# Changing an antibody against a bacterial T9SS sorting domain

The target is a bacterial protein containing a type A sorting domain of the type IX secretion system (T9SS). The site spans neighbouring strands and loops that offer hydrophobic side chains, asparagines and exposed backbone.

Target sequence: MKRLESYHLSQNYPNPFNPCTEISYHLPKPSFVTLKVYDVLGREMMTLVNEKKPAGTYKINLNALGLESGIYFYQLKTEDFTEKKKMILLK

The binder is an antibody Fv, starting from: VH: EVQLQQSGTVLARPGASVKMSCEASGYSATTNQIHWVKQRPGQGLEWIGAINRNSGKPSYIQKFKGKAKLTAVTSTTSVYMELSSLTNEDSAVYYCTLFFYIDQGFYWGQGTLVTVSA VL: EIVLTQSPVTLSVTPGDSVSLSCRASRDISKNLHWFQQTSHESPRLLIKYANKLESGIPSRFSGSGSGTDFTLSINSVETEDFGMYFCQQYQELPVTFGGGTKLEIK

Modelled complex:
């Protein structure tokens, strides 16, 4: 049954985006979640989620107001899962 | 519940400087920006600038470069705006407003009235 | 910077009337537009986010529509508490800009 329930981090949509995009993720069990955005130099740009959440599927509507065009990375992290994906802000 | 508390009314003389505060509370540990807006009596809303509370990096509309200075104190939730070389044109209500990247809403403080008179 | 033009400047109505307020952007801002209400001597109050999303706690008689450059705020059956100023705001890019406002007043 472990194969039927797993953590998931979606690719953002739209991508490229300006300045809004949607990120979805799934928690198979209650988890303390961080979702953070980094630039290409690994500098932390923002924290989008930093709290305990019940099991379920979540959607985040991100508005990157004030960020410059470029490549960014968003990372979902829990006790049991870490995943990073690339997103492209194109103004 | 998000709350923004701004410092009290300022009476100032021409040529002086004023520093006002904005303290945000009641929100999660997500990254946010504090934006500042000017409103003169009977007039519209004019954006001054914004500051990322975490990085302390400000941005300004050209008109307010050199007039306004935004700073953040990393150990608190407070952000400050200093207006320099005050003139009668600076008499206005100044709002701070909190912007979250994921909520996209703007949550406004109660405003700080600045009156400049001889 | 992106200029927002609101019309009409003043709208005089009787309670119970339905009205529409216009906001036109000088460039495509997708749906990155908010609508605010400002009653006498108070802070602006967020009504509509992202062109058409009703903010929590706002009466359902308010609605928003539009995308790109043309946006509308609609009030179905105006109530006495609705009189005041209405502003649109774009947040597509910095600097954030506001429309000049529409005054909704009692006839």

All structures and binding outcomes here are predictions from modelled interfaces, not measurements. The prefixes H: and L: mark the binder's heavy and light chains, each numbered sequentially; unprefixed residues belong to the target. Each mutant is compared with the parent sequence, the best design so far.

Initially, the binder's CDR-H1 loop lies along Met46 to Leu48, while CDR-H3 covers Ile60 to Leu65. The light chain reaches Asn18, Pro19, Asn63, Leu65 and Gly66.

## H:tyrosine 101 to phenylalanine, L:asparagine 32 to aspartate, L:tyrosine 91 to aspartate

This form is predicted to grip the target far less tightly, and yields no reliable pose. In the parent, H:Tyr101 packs against Met46 and Ala64, L:Asn32 against Pro19, and L:Tyr91 against Asn63. Burying two carboxylates beside uncharged partners is plausibly costly.

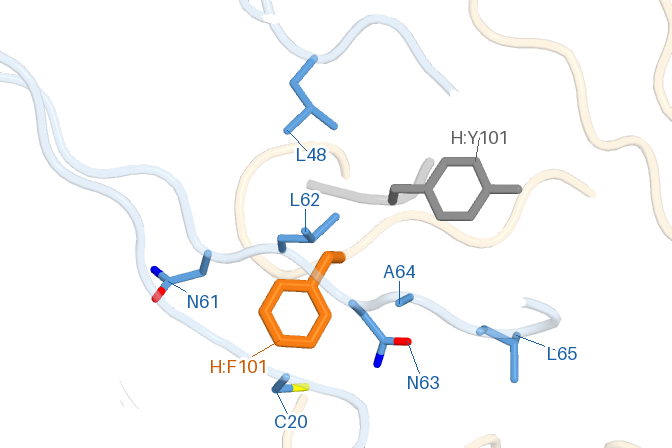
H:Phe101 overlaid on the parent's pose near Asn63 and Ala64, with the old side chain gray, the new orange and target residues blue. In every panel, a dashed line is a polar contact in that particular model; the text counts only contacts that most of the models share.

## H:threonine 30 to methionine, L:glutamine 92 to histidine

If tested, this mutant should come out far behind the parent. H:Met30 loses threonine's packing on Leu48, and neighbouring H:Thr31 loses its backbone pairing with Thr47, suggesting the long side chain fits poorly. L:His92 trades a hydrogen bond to Asn18 for packing on Asn18 and Pro19.

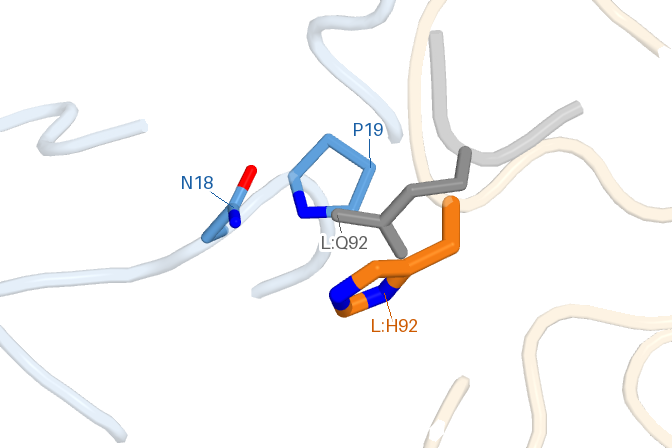
L:glutamine 92 to histidine, beside Asn18 and Pro19.

## H:alanine 29 to serine, H:phenylalanine 99 to aspartate

This mutant is modelled to engage much less strongly, with no dependable pose. H:Ala29 only grazes Thr47 and Asn50, whereas H:Phe99 packs on Asn63 and Leu65. Replacing that ring with a charge is the likelier problem.

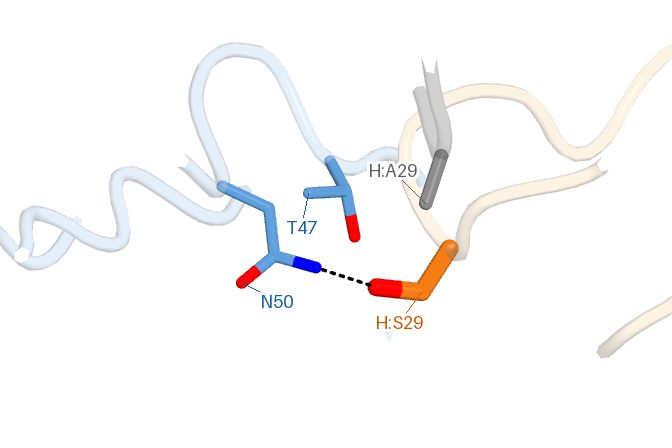
H:alanine 29 to serine, near Thr47 and Asn50.

## H:threonine 30 to valine, H:isoleucine 102 to valine

The prediction here is better binding, and both changes carry forward. H:Val30 still packs on Leu48, with a methyl replacing the hydroxyl, which may suit this greasy neighbour. The shorter H:Val102 keeps both Leu48 and Ile60. L:Asn32 leaves Pro19 and now hydrogen-bonds to Asn63.

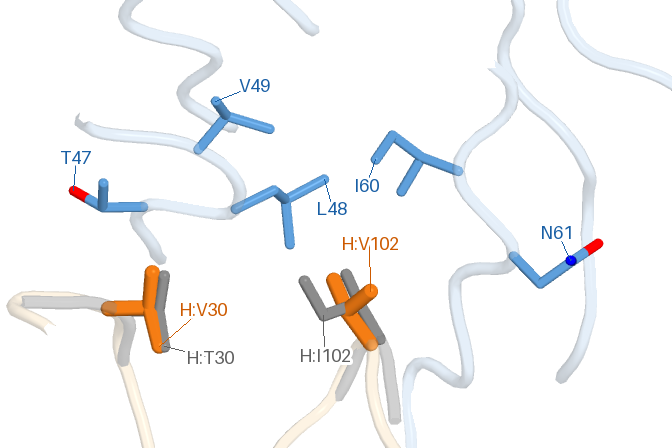
H:Val30 and H:Val102 with Leu48, Val49 and Ile60.

## H:phenylalanine 99 to leucine, H:valine 102 to lysine, H:phenylalanine 106 to glutamate

Predicted affinity falls sharply, and no convincing pose emerges. The changes put charges where H:Val102 meets Leu48 and Ile60 and where H:Phe106 brushes Leu65, and remove the ring covering Asn63 and Leu65. These hydrophobic surfaces probably offer charges little compensation for lost water.

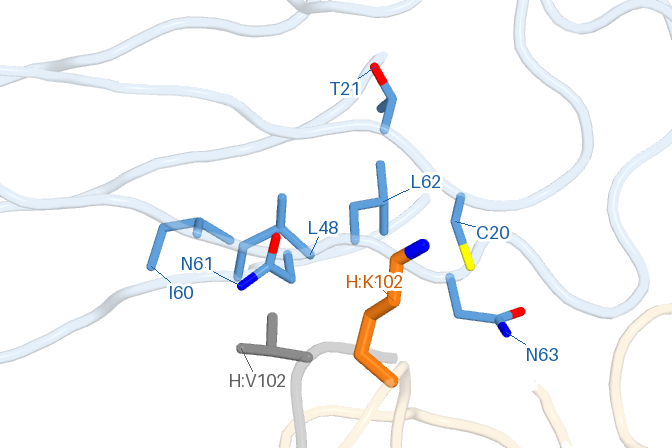
H:Lys102 overlaid on the parent's pose near Leu48 and Ile60.

## H:phenylalanine 99 to tyrosine, L:asparagine 32 to glycine, L:tyrosine 91 to phenylalanine

This form is expected to grip far less tightly, and its pose is uncertain. All three original residues contact Asn63, the rings by packing and L:Asn32 by a hydrogen bond. Even modest changes may add up around one target residue.

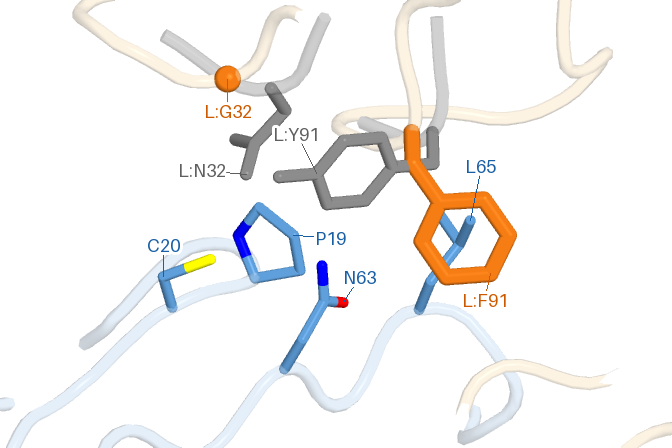
L:Phe91 and L:Gly32 near Pro19 and Asn63.

## H:phenylalanine 99 to tyrosine, H:tyrosine 101 to phenylalanine, L:tyrosine 91 to serine

In a test, this mutant should trail the parent badly. H:Tyr99 and L:Ser91 gain hydrogen bonds to Asn63, but L:Asn32 loses its own. The L:Tyr91 ring packing disappears, and H:Phe101 no longer reaches Leu67. The new bonds apparently cannot repay these losses.

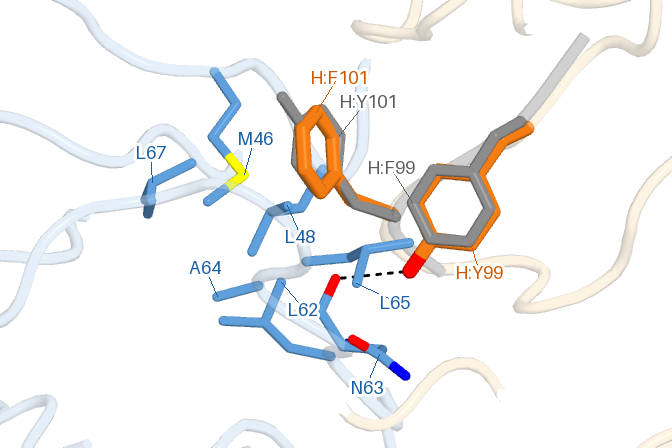
H:Phe101 and H:Tyr99 with Met46, Asn63 and Leu65.

## H:phenylalanine 99 to leucine, H:tyrosine 101 to aspartate

Modelled engagement is much weaker than the parent's, without a trustworthy pose. Both rings go, one from Asn63 and Leu65, the other from Met46, Ala64 and Leu67. A short, charged aspartate seems a poor cover for the latter patch.

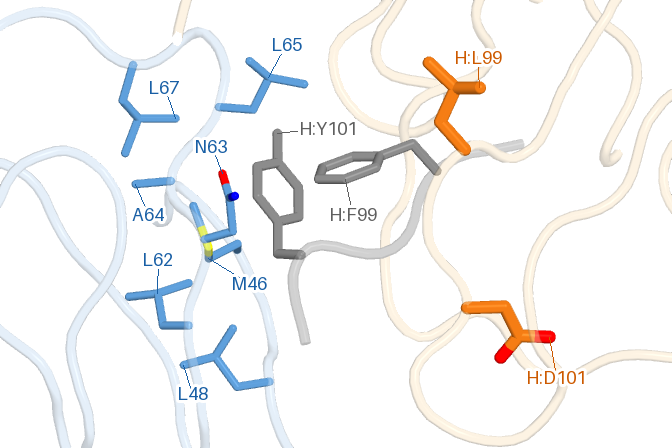
H:Asp101 and H:Leu99 overlaid on the parent's pose near Met46 and Leu65.

## H:alanine 29 to asparagine, H:threonine 31 to serine

Against the parent, the computed result is better, so both changes are kept. H:Asn29 packs on Asn50, which alanine only skims, plausibly extending the interface. H:Ser31 preserves threonine's Met46 packing and hydrogen bonds to the Thr47 backbone. Elsewhere, L:Tyr91 gains a backbone hydrogen bond to Asn63, while H:Tyr101 loses Ala64.

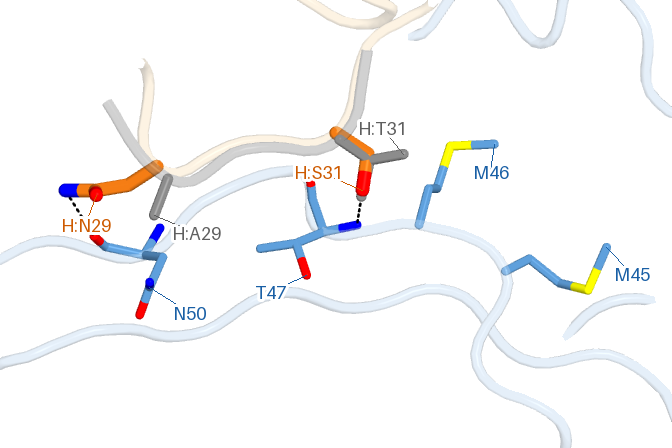
H:Ser31 and H:Asn29 along Met46, Thr47 and Asn50.

## H:valine 30 to tyrosine, H:phenylalanine 99 to leucine, H:tyrosine 101 to phenylalanine

Expected affinity drops steeply. H:Tyr30 keeps Leu48 and adds Val49 and a hydrogen bond to Glu51, and H:Phe101 retains its contacts. However, H:Leu99 scarcely reaches Asn63 and Leu65, and H:Gln104 and L:Asn32 also let go of Asn63. Loosening there may outweigh the gains.

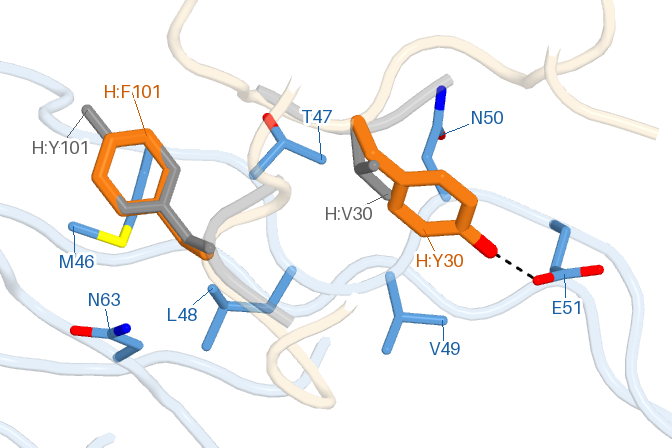
H:Phe101 and H:Tyr30 with Met46, Leu48, Glu51 and Asn63.

## L:tyrosine 91 to isoleucine, L:valine 96 to glutamate

This form is predicted to hold far less tightly, with no settled pose. Isoleucine replaces the ring against Asn63, and glutamate brings charge where L:Val96 lightly touches Leu65. Either could be disruptive.

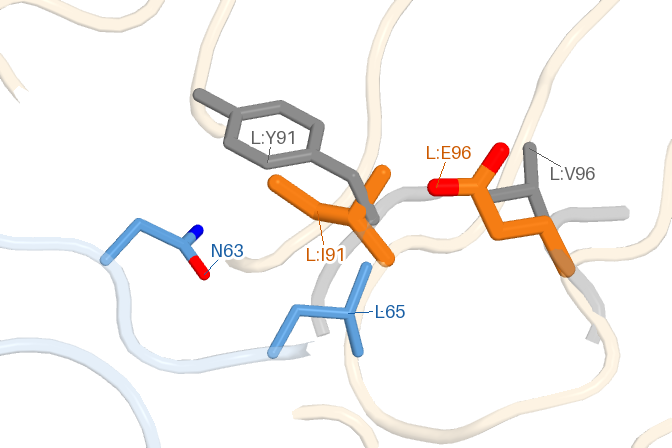
L:Ile91 and L:Glu96 near Asn63 and Leu65.

## H:asparagine 29 to tyrosine, H:phenylalanine 106 to proline, L:tyrosine 91 to aspartate

If tested, this mutant should finish well behind. H:Tyr29 loses Asn50, H:Pro106 loses the light touch on Leu65, and L:Asp91 hydrogen-bonds to Asn63 without packing. The binder shifts, gaining a salt bridge from H:Lys57 to Glu68. That apparently cannot offset losing H:Ser31's Met46 packing and the bonds from H:Ser31 and H:Gln33 side chains to target backbone.

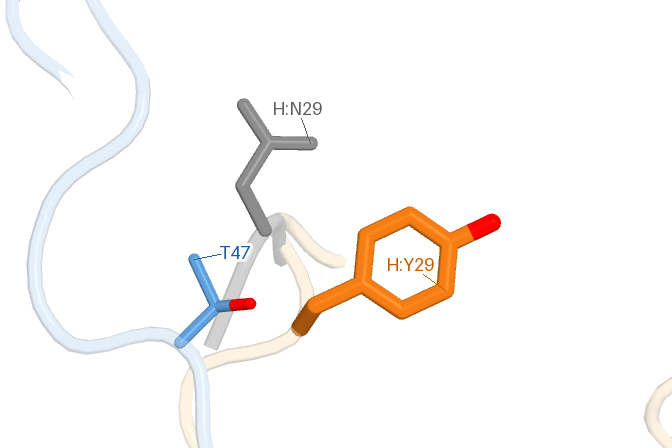
H:asparagine 29 to tyrosine near Thr47, with the old binder overlaid on the new pose.

## H:tyrosine 101 to glutamine, L:tyrosine 91 to leucine

This mutant is computed to engage far less strongly. H:Gln101 keeps Met46 and its backbone pairing with Asn63, and adds a hydrogen bond to Leu65's backbone. L:Leu91 packs on Leu65 instead of Asn63. Meanwhile H:Ser31 loses Met46 and Thr47, so the tyrosines may help position CDR-H1.

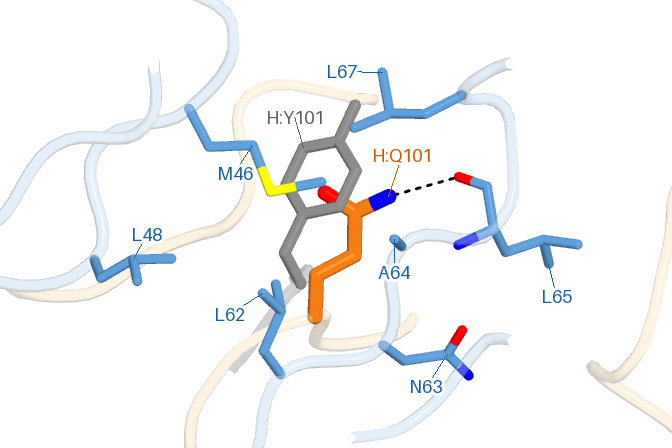
H:tyrosine 101 to glutamine, with Met46, Asn63 and Leu65.

## H:tyrosine 101 to phenylalanine, L:asparagine 32 to alanine

The predicted verdict is weaker binding than the parent's. H:Phe101 keeps tyrosine's contacts, but L:Ala32 makes no lasting contact, and both its hydrogen bond to Asn63 and that of L:Tyr91 vanish. The light chain is the likelier cause, though the missing hydroxyl could matter.

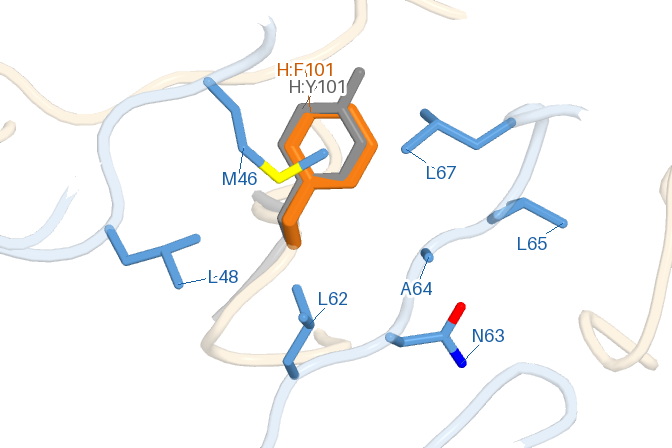
H:tyrosine 101 to phenylalanine, with Met46 and Asn63.

## H:asparagine 29 to serine, L:leucine 94 to threonine

Modelled affinity decreases. H:Ser29 only skims Asn50, and L:Thr94 keeps Leu65 but loses Gly66. Both shorter side chains seem to give up useful reach.

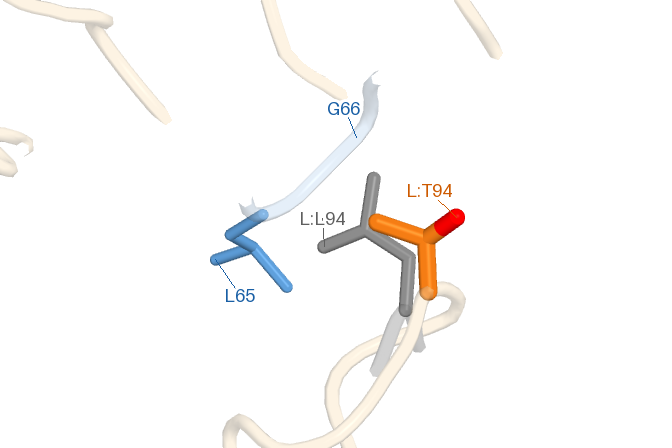
L:leucine 94 to threonine, beside Leu65 and Gly66.

## H:valine 102 to alanine, H:glutamine 104 to glycine, L:asparagine 32 to threonine

This form is predicted to grip more tightly, and all three changes carry forward. H:Ala102 keeps Leu48 but releases Ile60, and H:Gly104 gives up the Asn61 hydrogen bond and Asn63 packing. L:Thr32 exchanges its Asn63 bond for packing on Pro19 and Cys20, and L:Tyr50 also reaches Cys20. A slimmer CDR-H3 may let the light chain settle closer.

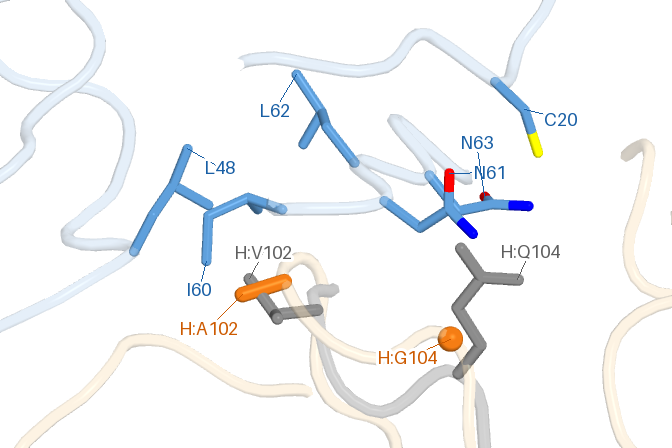
H:Ala102 and H:Gly104 near Leu48, Ile60 and Asn61.

## H:valine 30 to leucine, L:valine 96 to methionine

When tested, this mutant should fall far behind the parent. H:Leu30 packs on Thr47, abandoning valine's Leu48 and Val49, which suggests a shape mismatch. L:Met96 turns a glancing contact with Leu65 into packing, though it might also crowd the site.

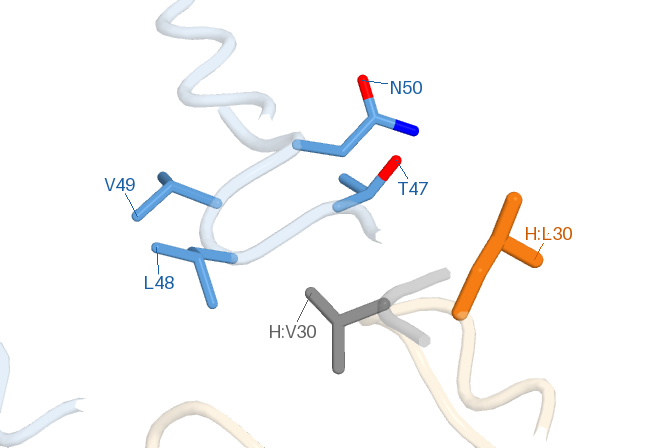
H:valine 30 to leucine, beside Thr47, Leu48 and Val49.

## The final design and what the target wants

The best design overall is: VH: EVQLQQSGTVLARPGASVKMSCEASGYSNVSNQIHWVKQRPGQGLEWIGAINRNSGKPSYIQKFKGKAKLTAVTSTTSVYMELSSLTNEDSAVYYCTLFFYADGGFYWGQGTLVTVSA VL: EIVLTQSPVTLSVTPGDSVSLSCRASRDISKTLHWFQQTSHESPRLLIKYANKLESGIPSRFSGSGSGTDFTLSINSVETEDFGMYFCQQYQELPVTFGGGTKLEIK

It carries H:Asn29, H:Val30, H:Ser31, H:Ala102, H:Gly104 and L:Thr32, and is predicted to bind far better than the start, with a confidently modelled interface. Every mutant combines changes, so individual contributions remain inferences.

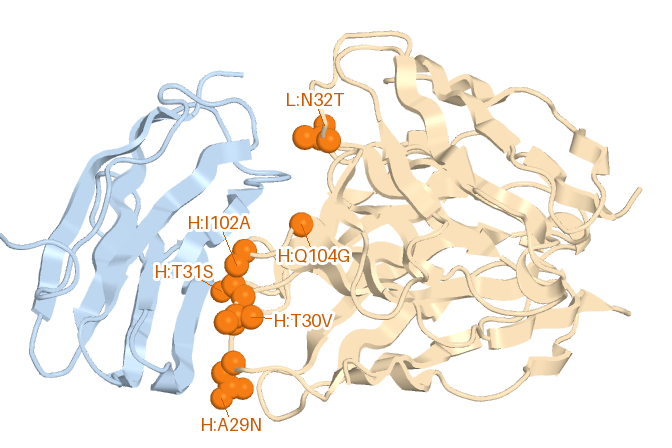
The final complex, with the target pale blue, the binder pale orange and side chains differing from the start as orange spheres.

Along the target's Met46 to Asn50 strand, the predictions favor compact side chains: H:Asn29 reaching Asn50, beta-branched H:Val30 on Leu48 and Val49, and H:Ser31 bonding to the Thr47 backbone. They also favor a small hydrophobic H:102 against Leu48, and accept glycine at H:104.

Around Asn63 and Leu65, they favor keeping H:Phe99, H:Tyr101 and L:Tyr91, since every mutant altering one is predicted to bind worse. H:Tyr101 pairs its backbone with Asn63, H:Gln33 bonds to Leu65's backbone, and L:Leu94 covers Leu65 and Gly66. L:Thr32 and L:Tyr50 add packing around Pro19 and Cys20.

The predictions argue against new charges on this largely uncharged site, longer side chains at H:30, and trading aromatic packing for extra hydrogen bonds.